Mutations in a minibinder against a DUF1436 protein

The starting design is an 89-residue minibinder, modelled with a long loop and its last two helices lying against the target, a DUF1436 domain-containing protein from Pseudomonadota.

Target sequence: MKKPSATATVDFNGDFYRIITMSQGMMSYAEPSVEPSYLDPQVDDDLLGRALREALAKSRQVSVEDFQKIFQSGVVQKLGKEREALAMEKYGYKTRRAMLKKMDTCSVSVVDNQIEIQPTHQKSLDGWTVTTDEGPFPLYVPGTATDVELGAALREGFKRCTSAIR

Starting binder: MKEEILKGIKEIYKEMAADGEIINFDKYSLGGRPLPEDLVERARRYARERFPEENLSDEGIVRLIAGVALIVAYEDDPEMMEIVERFLS

Co-folded model of the target and the binder:
């Protein structure tokens, strides 16, 4: 399978969409230099698709050496914890469970000018897994799709997500 | 880092990841969310009970789990595992 040229992770829990730019080293990682985007659930498909395309555009490919520096710094994990706390404060959650219980996640990747939207299965409160033969199955959208088409595809991806805890 | 600590944390990781890729730790991803709380707590308890002299901080536990995720990503690729082992040593 060909390596993606760009990736992003999108979360949705009924209170917000969150779009996180992912970059690629020896493994993909949340890009520290790009802040997550937060969007209202009622955002139209055009704005949702545009935000996703903008996040994908900031995805980087880094050398093994640069990845090692990022990995060994611990910055990705530290920012993940800080950003979780910020989201809880911003949206008024008193517990992680309140924020995460209804949260779905889609992984988005670009290969050969095709966008793959991979829905996931929430296996535990804060753990999501990718597909078995039984689903959830990905969607594919051409890279030339409009922002409206991309936003609509992302919403369809979220409809495919499943959960063991809801 | 001691091979025995990583081995034990790897077993905890695989048990909790259970048969599949997890977006936070999936095979080729270091996700944008904190590690699952149960994973961190089980790894911390294991390290504290079996290797108390190591005196690992919470950040140290998180780094060990991230190292395990990298090992799991490449364990079936011997060429890449040589790079991973030097990387983590």
């Amino acid at each position: 399978m060909k390596k993606p040229s760009a990736t992003a992770t999108v979360d949705f829990n009924g209170d917000f969409y969150r779009i996180i730019t992912m970059s690629q080293g020896m493994m993909s990682y949340a890009e520290p230099s790009v802040e997550p985007s937060y969007l209202d659930p009622q955002v139209d498909d055009d704005l949702l698709g545009r935000a996703l395309r903008e996040a994908l555009a900031k995805s980087r490919q880094v050398s093994v050496e640069d990845f090692q520096k990022i990995f060994q710094s611990g910055v990705v994990q530290k920012l993940g914890k800080e950003r979780e706390a910020l989201a809880m404060e911003k949206y008024g959650y008193k517990t992680r469970r309140a924020m995460l219980k209804k949260m779905d996640t889609c992984s988005v990747s670009v290969v050969d000018n095709q966008i793959e939207i991979q829905p996931t299965h929430q296996k535990s409160l804060d753990g999501w897994t990718v597909t078995t033969d039984e689903g959830p199955f990905p969607l594919y959208v051409p890279g030339t799709a409009t922002d409206v088409e991309l936003g609509a595809a992302l919403r369809e991806g979220f409809k495919r997500c499943t959960s063991a805890i809801r | 880092m001691k091979e025995e600590i990583l081995k034990g944390i790897k077993e905890i990781y695989k048990e909790m990841a259970a048969d599949g890729e997890i977006i936070n730790f999936d095979k080729y991803s270091l996700g944008g969310r904190p590690l699952p709380e149960d994973l961190v707590e089980r790894a911390r308890r294991y390290a504290r009970e079996r290797f108390p002299e190591e005196n690992l901080s919470d950040e140290g536990i998180v780094r060990l789990i991230a190292g395990v995720a990298l090992i799991v990503a490449y364990e079936d690729d011997p060429e890449m595992m040589e790079i991973v082992e030097r990387f983590l040593s």

In the binder's loop, Ile23 and Arg33 rest on target Trp128, and Arg33 forms a salt bridge with target Asp11. Just beyond, binder Glu37 pairs with target Arg96. The helices bring binder Leu70, Tyr74, Ile83 and Phe87 onto a hydrophobic patch around target Met26, Met27, Phe67 and Phe71. All structures and binding changes here are computed, not measured. Each candidate is made from the best design so far, the parent.

The first candidate combines Arg63Trp and Ala69Pro, and is likely a large setback. In the parent, binder Arg63 hydrogen-bonds to the backbone of target Gln72 and Ser73, while Ala69 only grazes target Met27. The variant cannot be placed reliably on the target. Tryptophan may forfeit those bonds, and proline may distort the third helix, but the two effects cannot be separated. Neither mutation is kept.

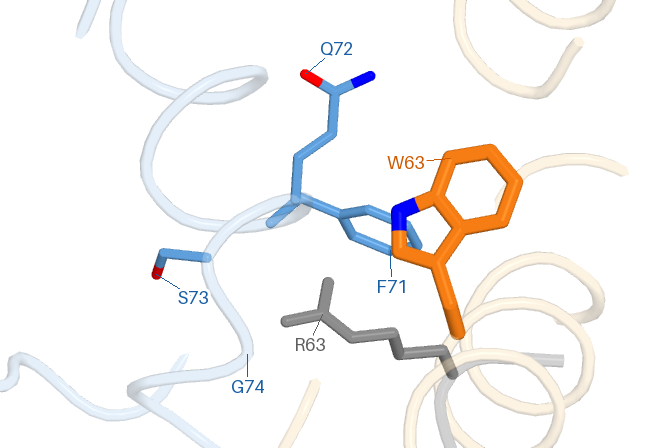
Arg63Trp beside target Phe71, Gln72, Ser73 and Gly74, with the old side chain gray, the new one orange and target residues blue. Only one of the repeated predictions is pictured each time, with dashes for its possible hydrogen bonds; some don't hold up in repeat predictions, and the text doesn't count them.

According to the prediction, the Ile83Met variant binds worse than the parent. From the binder's fourth helix, isoleucine leans on target Met26; methionine keeps that contact and also reaches target Val64. The contacts do not explain the loss, though ordering a more flexible side chain may carry a cost. Ile83 stays.

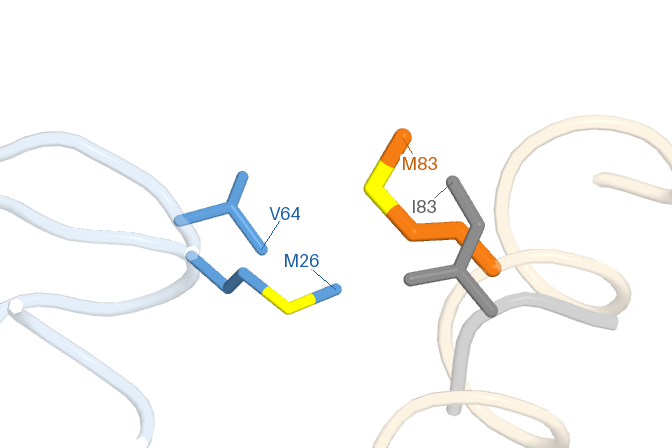
Ile83Met with target Met26 and Val64.

For Glu21Pro with Tyr28Ser, predicted binding stays put. In the binder's loop, Pro21 gains a backbone hydrogen bond to target Thr129, and Ser28 brushes target Met27 where the tyrosine has no steady partner. Binder Asp19 also picks up a salt bridge with target Lys123. These additions bring no evident net benefit, and the parent stands.

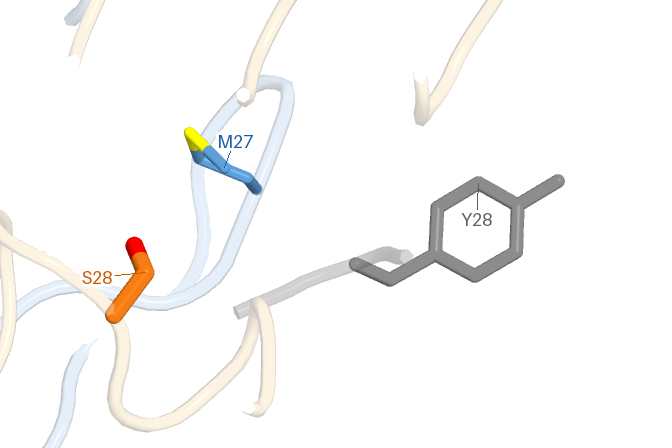
Tyr28Ser near target Met27, with the old binder laid onto the new pose.

Together, Tyr28Ile and Phe87Tyr make the binder bind worse in the model. Neither residue at binder position 28 engages the target consistently. Phe87, in the fourth helix, sits against target Met26, Phe67 and Gln68, whereas tyrosine meets Gln68 and Phe71 and loses the backbone hydrogen bond to target Gln72. A hydroxyl may suit this greasy patch poorly, although either mutation could be responsible. Both are dropped.

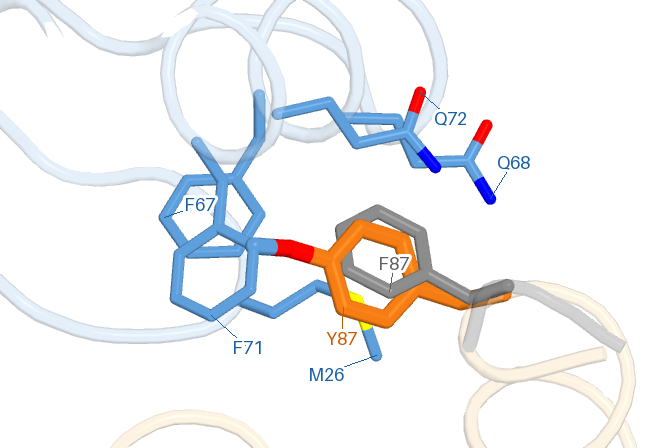
Phe87Tyr among target Met26, Phe67, Gln68, Phe71 and Gln72.

With Leu30Gln and Arg33His, the binder is predicted to grip the target better. Binder Arg33 pairs with target Asp11 but also lies near the positive charge of target Arg18. Histidine hydrogen-bonds to that aspartate and stays against target Trp128, and being mostly neutral it plausibly eases the repulsion. Gln30 gives up leucine's contacts with target Met27, Tyr29 and Val76 and merely skims target residues 126 to 128, while binder Phe25 now reaches Met27. Neither mutation can take the credit alone, and both go into the new parent.

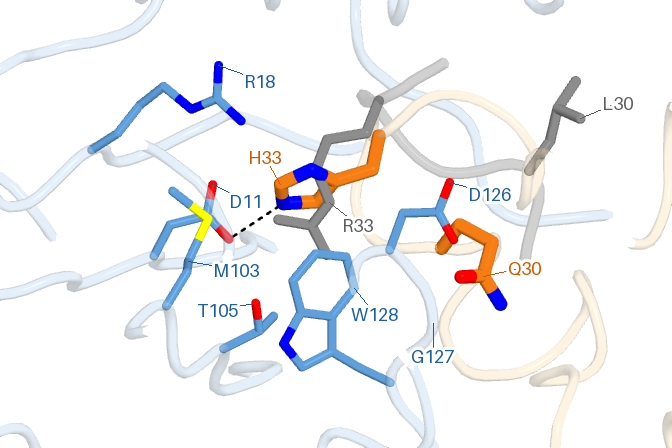
Arg33His and Leu30Gln, with target residues including Asp11, Arg18, Thr105 and Trp128.

Glu37Lys is likely a severe setback. From the binder's second helix, glutamate forms a salt bridge with target Arg96 and a backbone hydrogen bond to target Asp126. Lysine loses both, and the binder's loop sheds contacts at Phe25, His33 and Pro34. Although a positive charge might seem to suit the nearby aspartate, pairing with the arginine appears to matter more. Glu37 is retained.

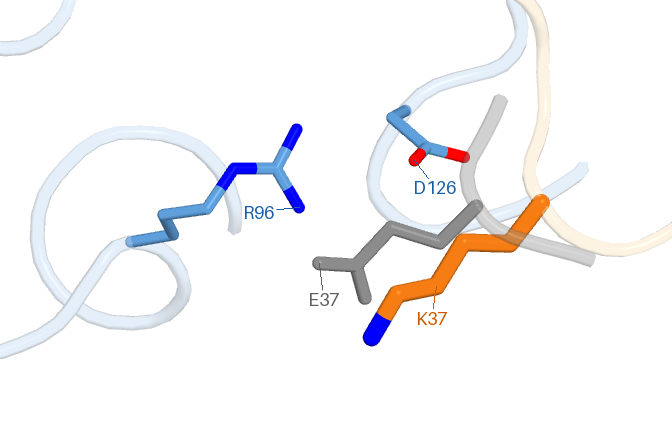
Glu37Lys with target Arg96 and Asp126.

The prediction has the Phe87Leu variant binding much like the parent. Leucine lets go of target Met26, Val64 and Phe67, but lies against Gln68, Phe71 and Gln72 and preserves the backbone hydrogen bond to Gln72. A smaller hydrophobic side chain seems to find an equivalent seat on this target helix. The parent is unchanged.

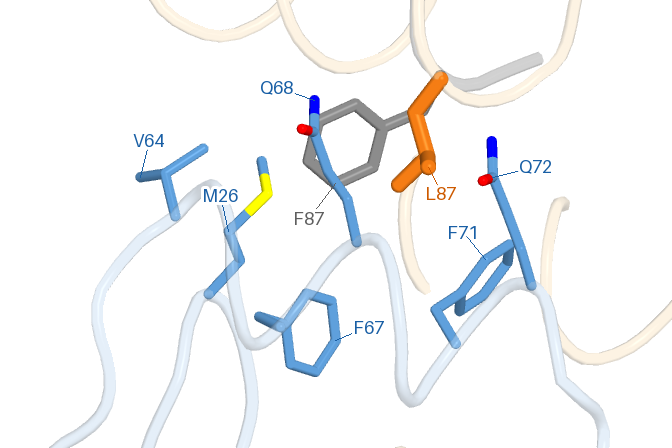
Phe87Leu among target Met26, Val64, Phe67, Gln68, Phe71 and Gln72.

On making His33Phe, computed binding falls sharply. The phenyl ring cannot reproduce histidine's hydrogen bond to target Asp11, and it leaves target Trp128 for a glancing contact with Met22. The whole pose shifts, with binder Leu70 and Phe87 coming off target Met26. This suggests that the site needs a polar partner for the aspartate, and that a ring alone is insufficient. His33 stays.

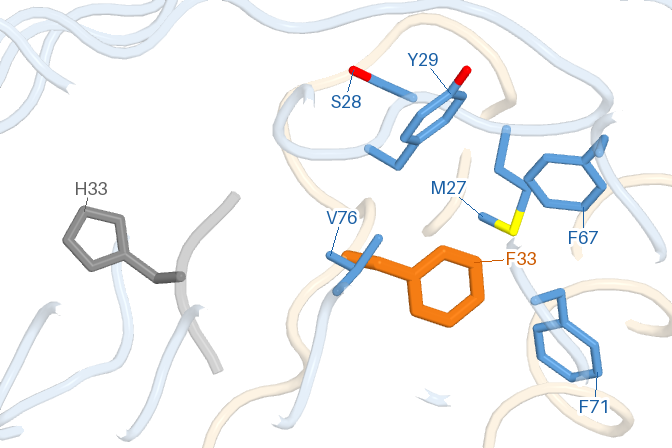
His33Phe with the old binder laid onto the new pose, showing target Met27, Ser28, Tyr29, Phe67, Phe71 and Val76.

Pairing Tyr74Phe with Phe87Tyr weakens the modelled binding. Binder residue 74, in the third helix, still touches target Met26, but without its hydroxyl it no longer hydrogen-bonds to that residue's backbone. Tyr87 trades target Met26, Val64 and Phe67 for Phe71 and Gln72. Leucine makes the same trade without penalty, so the missing hydroxyl at 74 and the added one at 87 are both suspects. The pair is discarded.

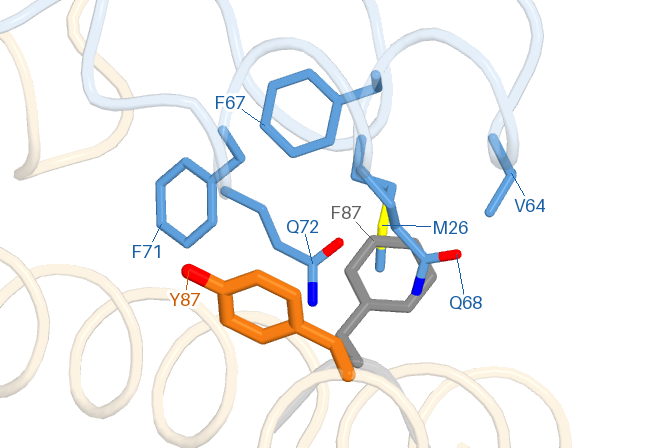
Phe87Tyr with target Met26, Val64, Phe67, Gln68, Phe71 and Gln72.

With Lys27Pro, the binder is expected to hold the target more tightly. Neither side chain does much directly: lysine grazes target Ser107, and proline grazes target Met27. The gain appears nearby, where binder Asn24 now hydrogen-bonds to target Thr129 and the backbone of Val130, although binder Ile23 and Phe25 let go of target Thr129 and Met27, respectively. Proline restricts the backbone and may settle the loop into a shape that fits. This candidate becomes the parent.

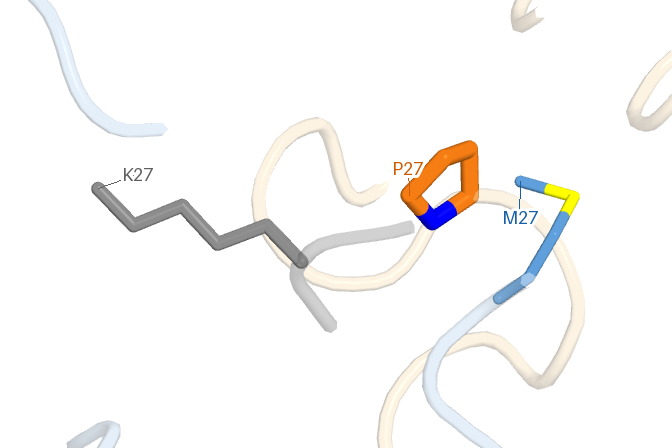
Lys27Pro near target Met27, with the old binder superimposed on the new pose.

Ser29Arg is likely a step backward. The binder's small serine tucks against target Tyr29 and hydrogen-bonds to the backbone of target Ala30. Arginine instead reaches target Glu116 for a salt bridge, the pose moves, and binder Ile23 and Asn24 lose their hold on target Trp128 and Thr129. The new charge pair apparently does not repay the displacement of the loop, and Ser29 remains.

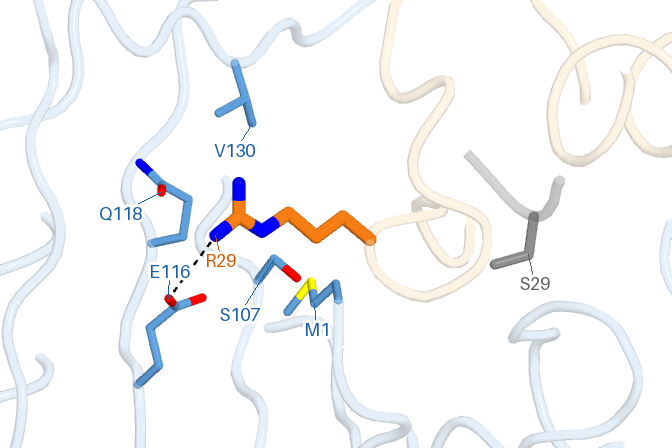
Ser29Arg with the old binder laid onto the new pose, showing target residues including Ser107, Glu116 and Gln118.

By the prediction, the candidate carrying Gly32Ala and Arg63Leu binds less well than the parent. Where glycine makes only faint contact, Ala32 presses on target Thr9 and Met22, and binder Asn24 loses its hydrogen bonds. Leu63 cannot replace arginine's bond to the backbone of target Gln72 and hardly reaches the surface. Either change could contribute, and neither goes forward.

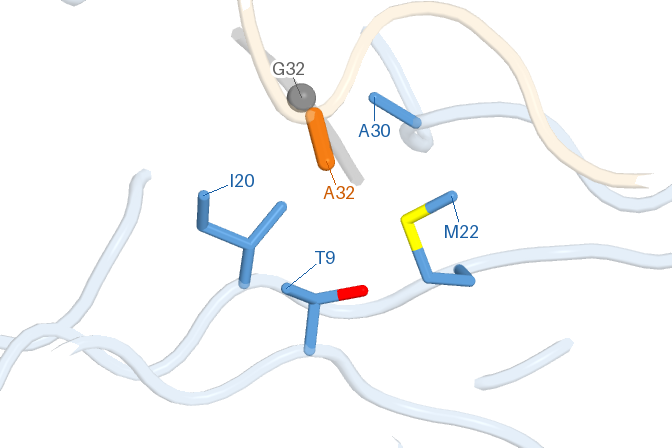
Gly32Ala with target Thr9, Ile20, Met22 and Ala30.

For Ser29Arg with Phe87Ile, predicted binding goes down. Binder Ile87 covers the same target residues as phenylalanine. Arg29 again abandons serine's site for target Glu116, with a shifted pose and binder Asn24 detached from target Thr129 and Val130. Since Ser29Arg alone also fares worse, it is the likelier cause. The parent is kept.

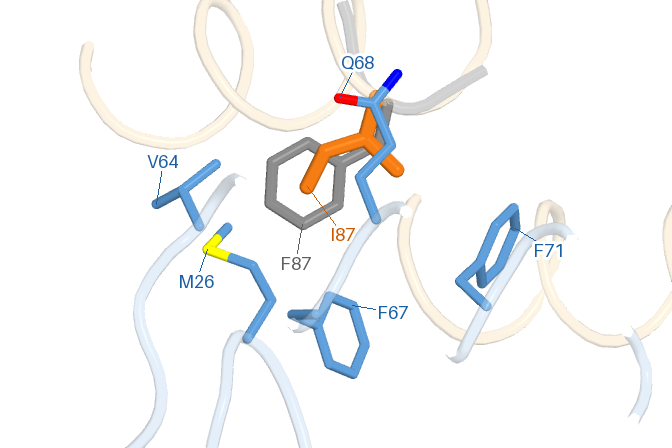
Phe87Ile among target Met26, Val64, Phe67, Gln68 and Phe71, with the old binder laid onto the new pose.

Gly32Ala by itself makes for poorer binding in the model. The added methyl again meets Thr9 and Met22 on the target's strands. Binder Ile23 gains a backbone hydrogen bond with target Trp128, but Asn24 loses its bonds to target Thr129 and Val130. Alanine is thus enough to do harm without Arg63Leu, perhaps because the loop needs glycine's small size or backbone freedom. Gly32 stays.

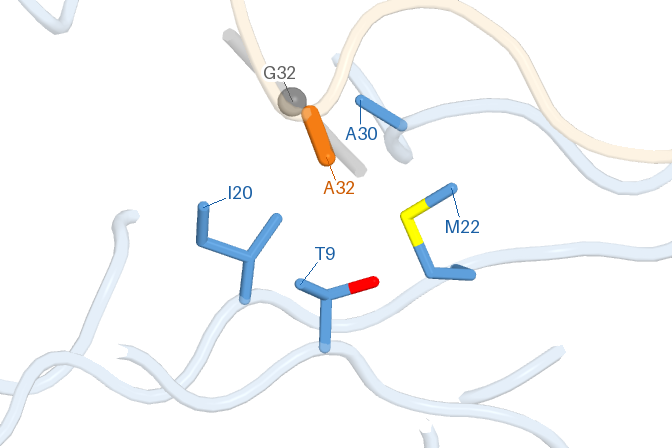
Gly32Ala beside target Thr9, Ile20, Met22 and Ala30.

With Phe87Ile alone, the predicted grip is about the same. Isoleucine keeps target Met26, Gln68 and Phe71, loses Val64 and Phe67, and adds a backbone hydrogen bond to Gln72. As with leucine, an aliphatic side chain seems adequate here, which supports blaming Ser29Arg in the earlier pair. The parent keeps Phe87.

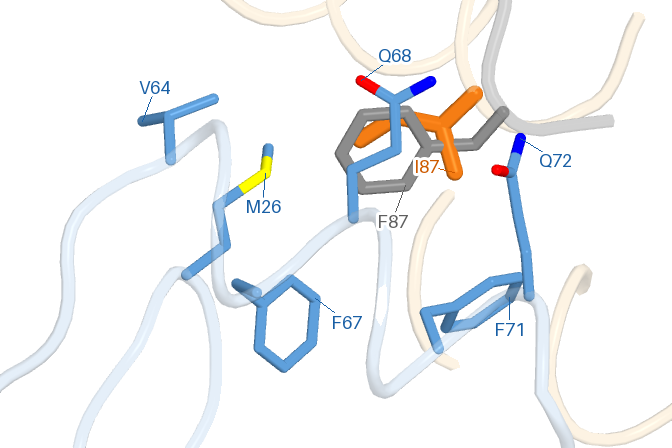
Phe87Ile with target Met26, Val64, Phe67, Gln68, Phe71 and Gln72.

Ser29Lys combined with His33Arg is likely a loss. Binder Lys29 behaves like arginine at that position, leaving target Tyr29 and Ala30 for Glu116 as the pose shifts and binder Ile23 and Asn24 lose contacts. Arg33 restores the salt bridge to target Asp11 and the hydrogen bond to Thr105, and stays on Trp128. The resemblance to Ser29Arg points toward the lysine, though it is not tested alone. Neither is adopted.

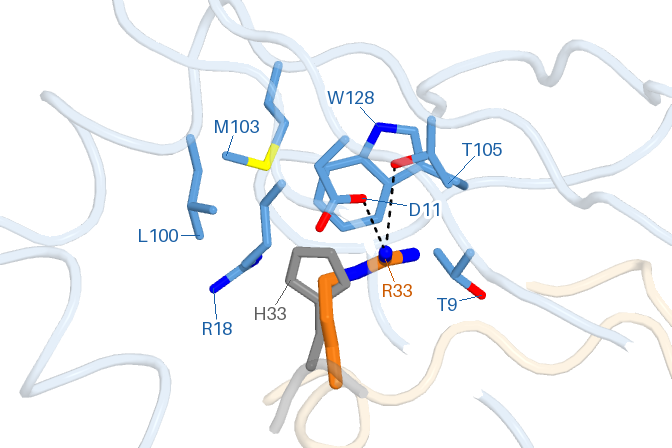
His33Arg with target residues including Asp11, Arg18, Thr105 and Trp128.

According to the prediction, the Tyr28Gln variant binds more weakly than the parent. Binder Tyr28 has no steady contact in the starting design, but in this parent it nestles among target Met27, Tyr29, Phe67, Phe71, Val76 and Gln77, with a backbone hydrogen bond to Gln77. Glutamine gives all this up and just brushes target Ser28, while binder Asn24 and Phe25 also lose contacts. The largely hydrophobic pocket presumably prefers the ring, and Tyr28 is retained.

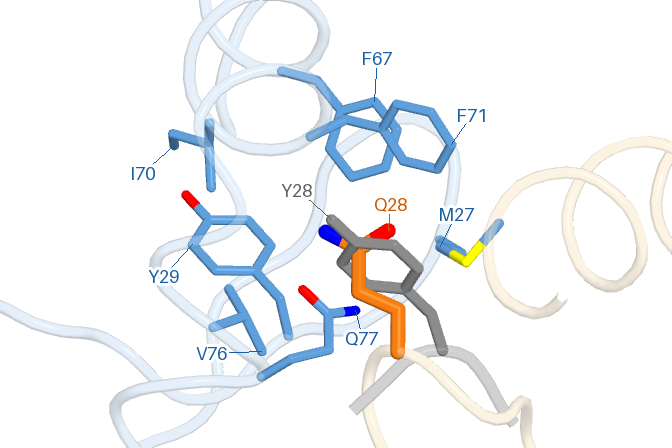
Tyr28Gln with target residues including Met27, Tyr29, Phe67, Phe71 and Val76.

On making Gly31Val, computed binding drops steeply. Binder Gly31 lies lightly over target Thr9, Ile20 and Met22. Valine ends up against target Thr105 in an altered pose, with binder Tyr28 meeting target Lys3 and Pro4 and Asn24 losing its hydrogen bonds. A branched side chain probably cannot fit where the loop crosses the target's strands. The mutation is rejected.

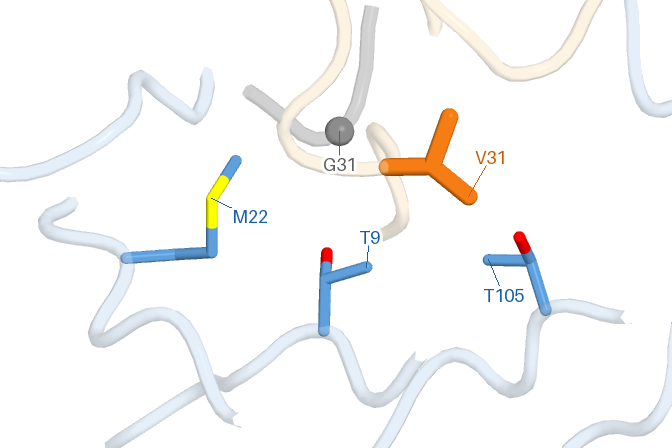
Gly31Val with target Thr9, Met22 and Thr105.

The best design overall carries Lys27Pro, Leu30Gln and Arg33His. It is predicted to bind far better than the starting design, and its interface is modelled with confidence.

Final binder: MKEEILKGIKEIYKEMAADGEIINFDPYSQGGHPLPEDLVERARRYARERFPEENLSDEGIVRLIAGVALIVAYEDDPEMMEIVERFLS

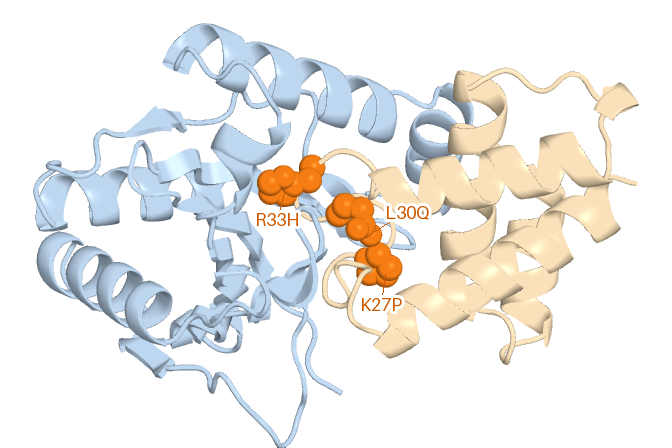
The final complex, with the target pale blue, the binder pale orange and the side chains changed by Lys27Pro, Leu30Gln and Arg33His as orange spheres.

Against this target, the predictions favor a binder loop that follows the surface closely. That means proline at 27, Asn24 bonding to target Thr129 and Val130, hydrophobic Ile23 and Phe25 on target Trp128, and the ring of Tyr28 in the pocket by target Phe67 and Phe71. They favor histidine at 33 as the partner for target Asp11, in company with Gln30, and an acidic residue at 37 facing target Arg96. On the helices, they favor hydrophobic cover for target Met26, Met27 and Phe71 from binder Leu70, Tyr74, Ile83 and position 87, where phenylalanine, leucine and isoleucine serve about equally.

The predictions disfavor adding side chains at binder Gly31 or Gly32, a long basic residue in place of Ser29, glutamine at 28, phenylalanine at 33, lysine at 37 and methionine at 83. Proline at 69, tyrosine at 87 and replacement of Arg63 or Tyr74 call for caution too, though they appear only in pairs. A new salt bridge or hydrophobic contact is not expected to help if it pulls the loop away from the target's strands.